The target was an Apea-like HEPN domain-containing protein from bacteria.

Target sequence: MEQVAKCKSLVAIFRDDKKMLDGPHAVGFDIEKDKAFHIDVEQCGIRKISITSDVDVSVFDLYALFSRIERLLMLFDGAFISLSEIQLSKSDTVDEKILHSCEEHFMKGRLSYFMSADFCNYSIEKMLGFDSIITADLYCKWENLLDELDVVHQMYLYSLSNSGMTVDIKCAFLIELAEPLVEIVKKHTNFYASLTPGARGTSLKNCLDALITKYGVDIFERELSNDYEKFLSALVNSRVRIMHIKREQKGVYFNGAESVLYALKMSLLYRRIMFEVLGIDEVNYRDNLKKCVSRLDKWNDTLDNFLIKLSK

Starting binder: YSEEDIDFLIQYLQLYLQNEMFGKSPEEREEILQQVLKVLSKKLSKKDYNYVAKALREYVDKHINK

The predicted pose of the binder on its target:
């Protein structure tokens, strides 16, 4: 309780996923609050995140900063990349065995808490490179946004995990986020009441409609063109079926293949909204987003009718 | 199909199998996998089929049947 391990730097190393860790890419920036930190992200076959201070700081402060940076990169990547190791710098005041114990604790805690080593197999598409996009200003916006999102962002991360949950439950989590996401968007953009549900009619359906029609046109183009009201009803009913444990669910809801498709599309919508709130220009990710959606729709069409037969 | 298209298909099908195999017996899971592989054999080249089939079998063995 009384003794907090301190050092000057943390380095996190992510090893080769040849498709995700391309390069060379690099960014460096400084942040200054109570203490000054320098952050470097380097990538070429491996990824290295370095956080450095001129003074001894708590190892937990270094790890928290690393965690926030990693989560920002996960929005750009659309997946977790396996963390290989964490290295704390030597310290004049803390035994190296204690620092090594902290390194092991951080590695274990990350993997055992709500993410598995297999999380990276849930990769949709890298949308955004970091090297000309991440700045000190963007990081500060992200830090504030994470504080506001709190549980909302944790539910998003959990939906990407290979946690043993079924995909229809993950899909329901992502659908559930529409209500808090409308509040976040209203706070941080020119998202006005004419695009939001009314005070009395702030229903899940109205929130989904507002977000899809504002931010999801390129993601849900097919659904917007083909019986959109039926699709919206299916989104809501698929969440109600899971979250309310109702035995007699009337109306249309997603089958197994549709749950996969719409978990993936809803996760794209989440990322698109985060990029908007962070003020990232759409030109930076638009083509990759459209390519990902085209693949989702192509494979779903190719397989869906046959897989519906399997699921009954 | 490009290598990227096939990797995306593998991820899509892994999610599908996770969802459909939940709470099923090992025998039922094998039937589900075989039906998926049958569809894939009709839709993919021999090379792509062998690559995808191997990836799906490994996923089921490591992450579902565990």
């Amino acid at each position: 309780m009384e003794q907090v391990a301190k050092c000057k730097s943390l380095v996190a190393i992510f090893r080769d996923d040849k498709k995700m860790l391309d390069g060379p890419h690099a960014v460096g920036f400084d942040i200054e609050k109570d203490k000054a930190f320098h952050i470097d992200v380097e990538q070429c076959g491996i990824r290295k995140i370095s956080i450095t201070s001129d003074v001894d700081v708590s190892v937990f402060d270094l790890y928290a900063l690393f965690s926030r940076i990693e989560r920002l990169l996960m929005l750009f990547d659309g997946a977790f990349i396996s963390l290989s190791e964490i290295q704390l710098s030597k310290s004049d005041t803390v035994d190296e065995k204690i620092l090594h114990s902290c390194e092991e604790h951080f590695m274990k805690g990350r993997l055992s808490y709500f993410m598995s080593a297999d999380f990276c197999n849930y990769s949709i598409e890298k949308m955004l490179g970091f090297d000309s996009i991440i700045t000190a200003d963007l990081y500060c916006k992200w830090e504030n946004l994470l504080d506001e999102l709190d549980v909302v962002h944790q539910m998003y991360l959990y939906s990407l995990s290979n946690s043993g949950m079924t995909v229809d439950i993950k899909c329901a989590f992502l659908i559930e986020l529409a209500e808090p996401l409308v509040e976040i968007v209203k706070k941080h953009t020119n998202f006005y009441a004419s695009l939001t549900p009314g005070a009395r009619g702030t229903s899940l359906k109205n929130c989904l409609d507002a977000l899809i029609t504002k931010y999801g046109v390129d993601i849900f183009e097919r659904e917007l063109s083909n019986d959109y009201e039926k699709f919206l009803s299916a989104l809501v009913n698929s969440r109600v079926r899971i979250m309310h444990i109702k035995r007699e669910q009337k109306g249309v809801y997603f089958n197994g293949a549709e749950s996969v498709l719409y978990a993936l599309k809803m996760s794209l919508l989440y990322r698109r909204i985060m990029f908007e709130v962070l003020g990232i220009d759409e030109v930076n990710y638009r083509d990759n987003l459209k390519k990902c959606v085209s693949r989702l729709d192509k494979w779903n069409d190719t397989l869906d009718n046959f897989l519906i037969k399997l699921s009954k | 199909y490009s290598e990227e298209d096939i990797d995306f298909l593998i991820q899509y099908l892994q999610l599908y199998l996770q969802n459909e195999m939940f709470g099923k017996s090992p025998e039922e899971r094998e039937e589900i996998l075989q039906q998926v592989l049958k569809v894939l054999s009709k839709k993919l080249s021999k090379k792509d089929y062998n690559y995808v089939a191997k990836a799906l079998r490994e996923y089921v063995d490591k992450h579902i049947n565990k």

All structures and binding effects here are a prediction model's presumably reasonable guesses, not measurements.

The first mutant combined Y to W at position 1 with D to L at position 7, and the predicted verdict was reduced binding. The binder's Y1 had rested on target K298 and W299, and its D7 had paired with target K19. The mutant could not be placed reliably, so neither swap could be singled out. The starting design remained the template.

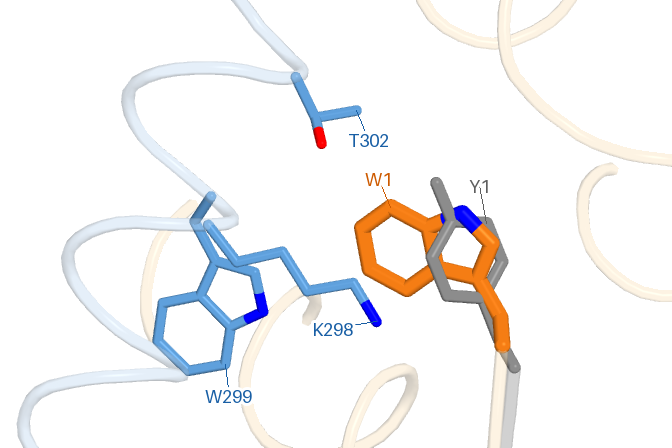
Y to W at position 1, old side chain gray and new orange, with target K298, W299 and T302 in blue. In every panel, a dashed line is a polar contact in that particular model; a bond that most other predictions lack is treated as absent in the text.

In this binder, Y to F at position 16 boosted predicted binding. The ring, on the first helix, kept target A257 and L307 and added L310, suggesting that this greasy patch preferred a ring without a hydroxyl. This mutant became the template.

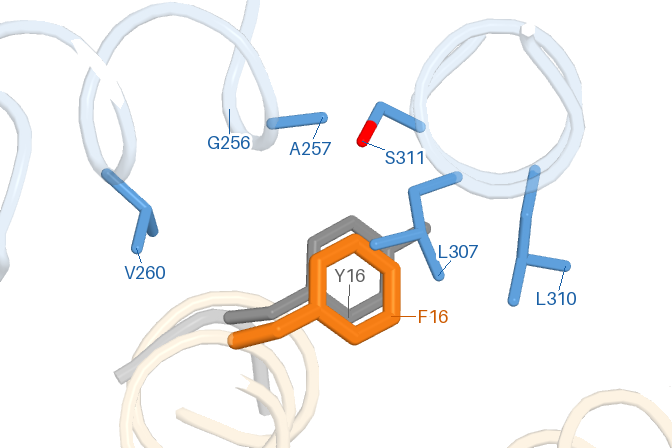
Y to F at position 16, with target A257, L307 and L310.

With M replacing F at position 8, the binder roughly matched the template in modelled binding. Methionine kept the ring's target partners, I124, R295, L296 and W299, and added C292, while binder E4 lost its salt bridge to target R295. Either hydrophobic side chain apparently served, and F8 stayed.

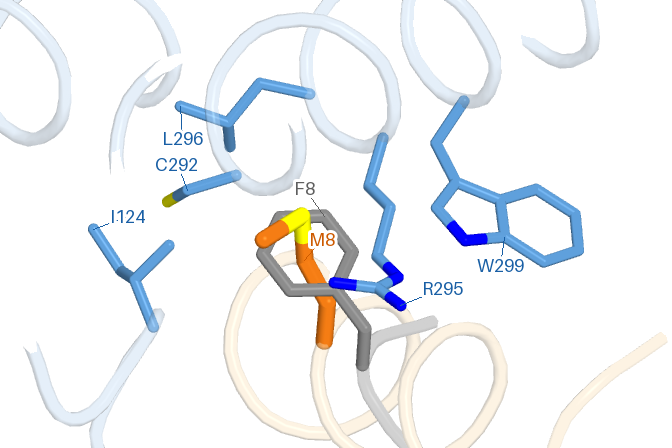
F to M at position 8, with target I124, C292, L296 and W299.

Honestly, the mutant with Q to L at position 11 looked like a step backward in predicted binding. Leucine touched target I124 but gave up glutamine's hydrogen bond to the backbone of target S123, probably a poor trade at a partly polar site.

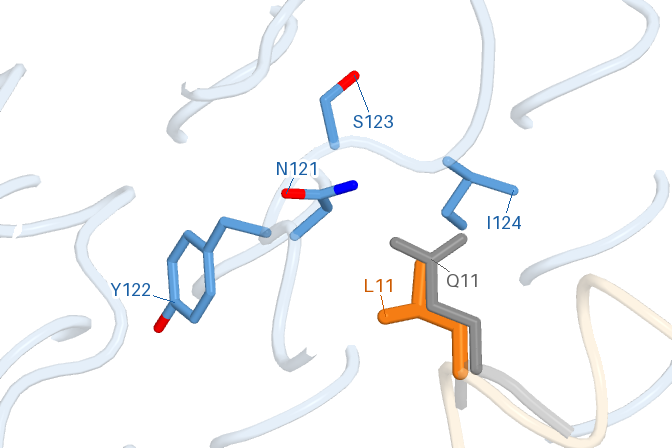
Q to L at position 11, with target S123 and I124.

For Y to W at position 12, computed affinity sank far below the template's. Tyrosine had lain against target V260, L264 and L307, and tryptophan lost L264. The bulkier ring may have fitted badly, though that loss hardly explained so large a drop.

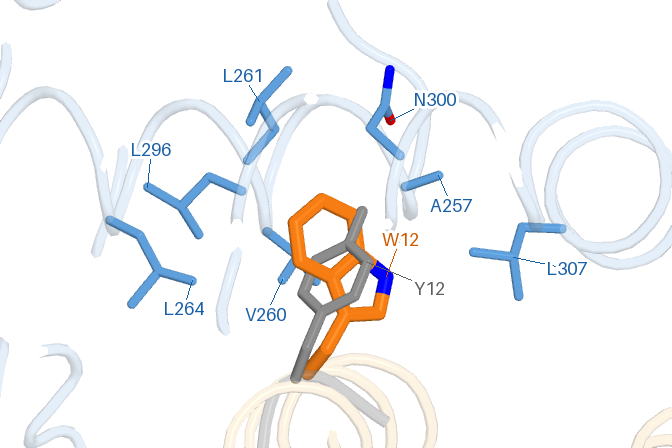
Y to W at position 12, with target V260, L264 and L307.

The verdict on Q to K at position 11 plus N to Q at position 19 was greatly improved predicted binding. Binder K11 exchanged the backbone bond to target S123 for packing on I124 and a salt bridge to E125, a good match for lysine's greasy stem and charged tip. The longer binder Q19 still held target V167, added hydrogen bonds to D168 and reached G256. Both swaps entered the template, their shares of the gain unresolved.

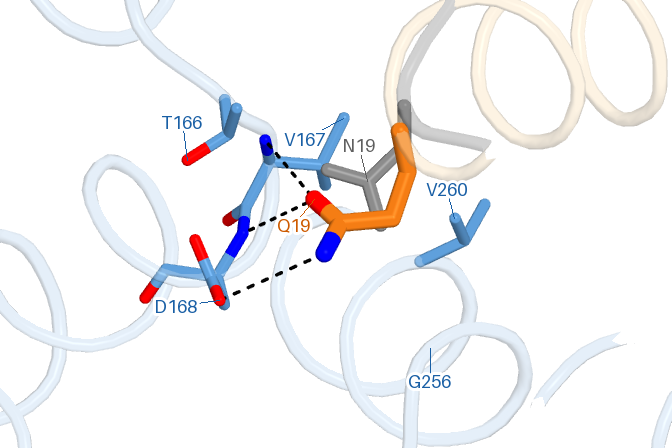
N to Q at position 19, with target V167, D168 and G256.

In this binder, L to I at position 9 sharply reduced predicted binding. Both residues leaned on target W299, so the contacts offered no explanation. Isoleucine branches nearer the backbone and perhaps sat awkwardly in the helix.

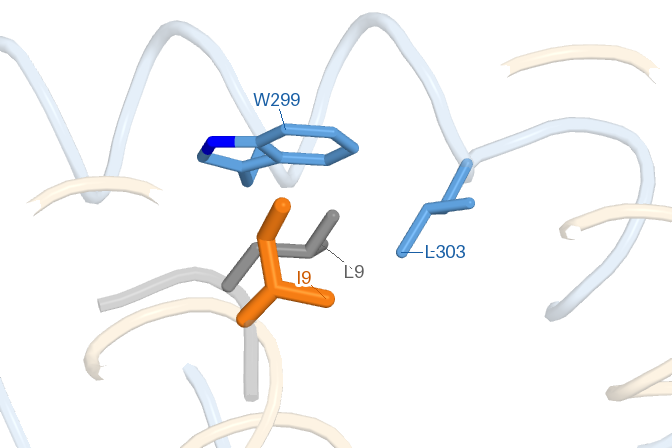
L to I at position 9, with target W299 and L303.

With E to D at position 4, D to I at position 7, E to Q at position 20 and L to W at position 40 in place, the binder was predicted to underperform the template badly. The first helix lost salt bridges to target R295 and K19 and a hydrogen bond to target S311. Binder I7 found target M20, and W40, on the binder's second helix, met target W299 and T302. The new packing apparently failed to replace the polar links, but no swap was isolated.

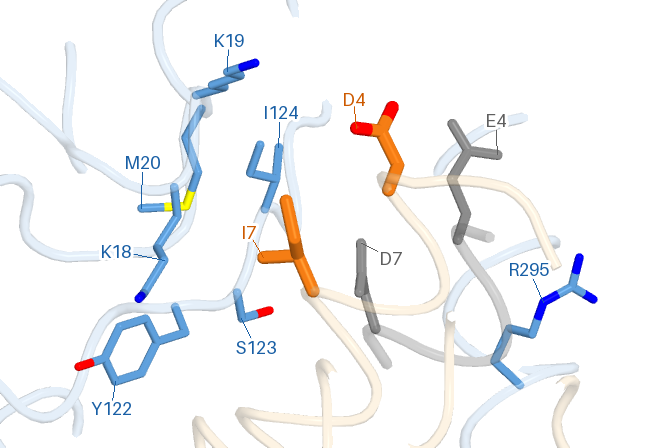
D to I at position 7 and E to D at position 4, with target K19, M20, Y122 and R295.

Honestly, the mutant with E to W at position 4 and Q to Y at position 18 looked like a long step backward in modelled binding. Binder W4 merely grazed target R295, where glutamate had formed a salt bridge. Binder Y18 lay on target M165 and T166 without glutamine's hydrogen bond to the M165 backbone. Either polar loss could have mattered.

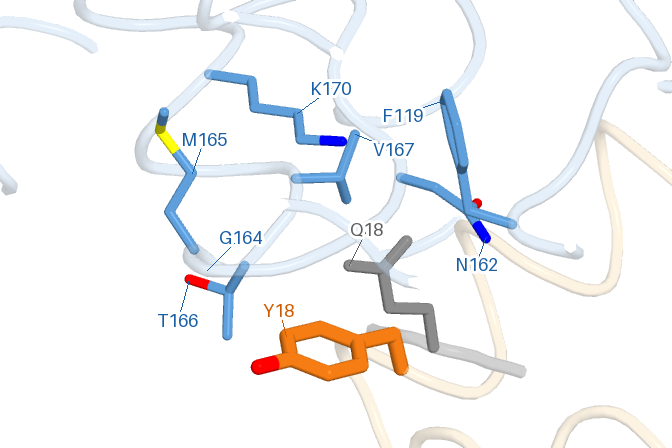
Q to Y at position 18, with target M165 and T166.

The next mutant carried E to Q at position 3, F to M at position 8, Q to N at position 19 and F to A at position 22, and its expected affinity stayed about level with the template's. Binder Q3 let go of target K19, and binder A22 only brushed target T166. However, the binder's M8 reached target W299, and its N19 still bonded to the target backbone at V167 and D168. The losses were presumably minor or offset, and the template stood.

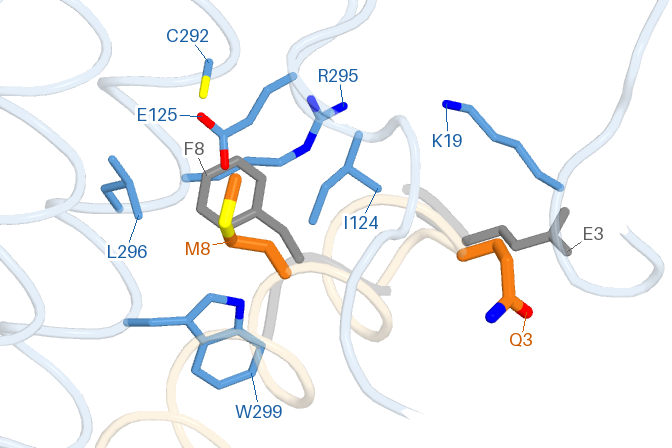
F to M at position 8 and E to Q at position 3, with target K19, I124, R295 and W299.

The verdict on L to H at position 9 with H to Q at position 63 was much weaker predicted binding. Binder H9 still touched target W299, but binder Y1 and D5 lost their hold on that tryptophan. Q63, on the binder's third helix, gained target S116 and F119. A polar ring in leucine's place seemed the likelier culprit, although it was not tested alone.

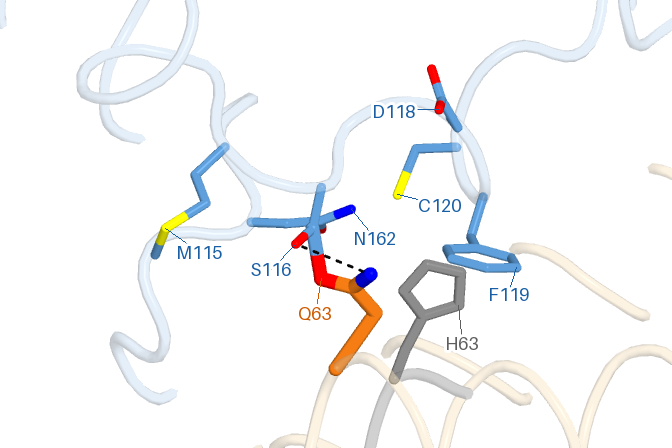
H to Q at position 63, with target S116 and F119.

In this binder, Q to S at position 14 did not appreciably alter predicted binding. Neither side chain engaged the target consistently, which probably explained the indifference. The template kept Q14.

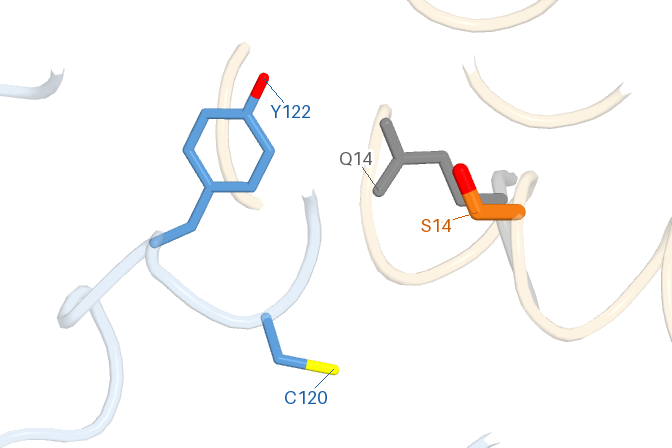
Q to S at position 14, with target C120 and Y122.

With F to M at position 8 and Q to N at position 19 in place, the binder about equalled the template in computed binding and was not adopted. Binder M8 traded target E125 and C292 for W299, while binder N19 kept the bonds to the target backbone but lost the one to the D168 side chain. This hinted that binder K11 had supplied much of the earlier paired gain, though M8 complicated the comparison.

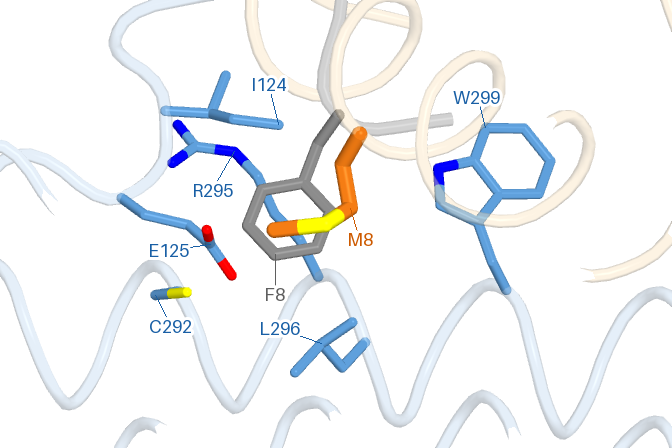
F to M at position 8, with target I124, E125, C292 and W299.

Honestly, the mutant with E to I at position 3, D to E at position 7, F to M at position 8 and Q to S at position 14 looked like an improvement in predicted binding. Positions 3 and 7 gave up their salt bridges to target K19. Binder I3 settled on target Y122, and the longer E7 hydrogen-bonded to target N121 while lying along Y122 and I124. Binder M8 again reached target W299, and binder S14 met target F119. Those two swaps had each been neutral alone, which pointed to I3, E7 or the combination. All four were kept.

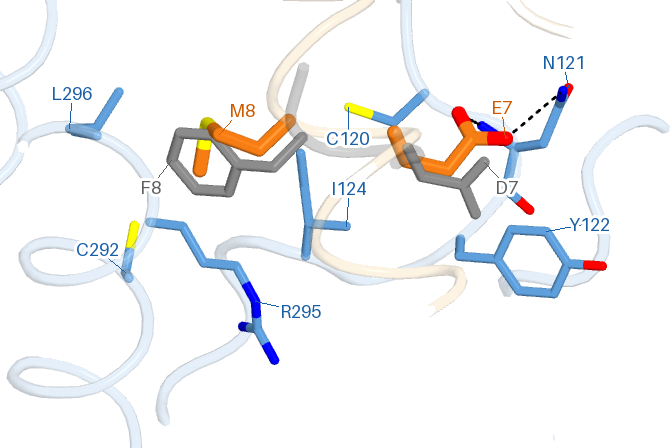
F to M at position 8 and D to E at position 7, with target N121, Y122, I124 and R295.

That mutant was the best overall, carrying I3, E7, M8, K11, S14, F16 and Q19. Its interface was confidently modelled, and it was predicted to bind far better than the starting design.

Final binder: YSIEDIEMLIKYLSLFLQQEMFGKSPEEREEILQQVLKVLSKKLSKKDYNYVAKALREYVDKHINK

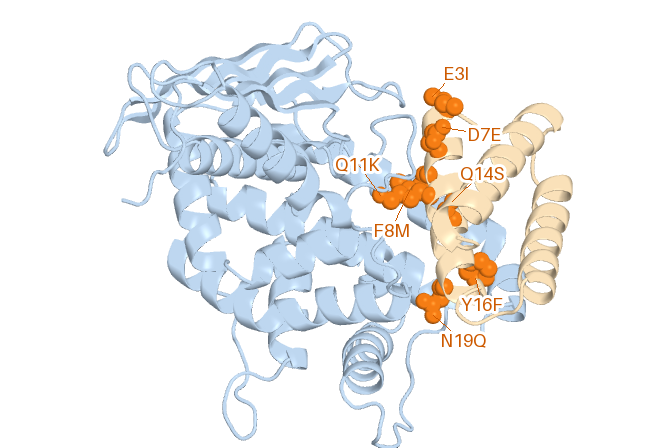
The final complex, target pale blue and binder pale orange, with side chains that differ from the start as orange spheres.

The predictions favored a first helix that laid well-fitted hydrophobic side chains on the target: F or M at position 8 near target I124 and L296, leucine at 9 on target W299, tyrosine at 12 against target V260 and L307, and phenylalanine at 16 by target A257 and L310. Around that core, they favored lysine at 11 facing target E125, and amides at 18 and 19 bonding to the target backbone at M165, V167 and D168. Isoleucine at 3 and glutamate at 7 did well together beside target N121 and Y122, while position 14 accepted Q or S.

They argued against isoleucine at 9, leucine at 11 and tryptophan at 12. Less certainly, because those swaps came in groups, they also disfavored histidine at 9 and trading the polar residues at 4, 7 and 18 for greasy or aromatic bulk.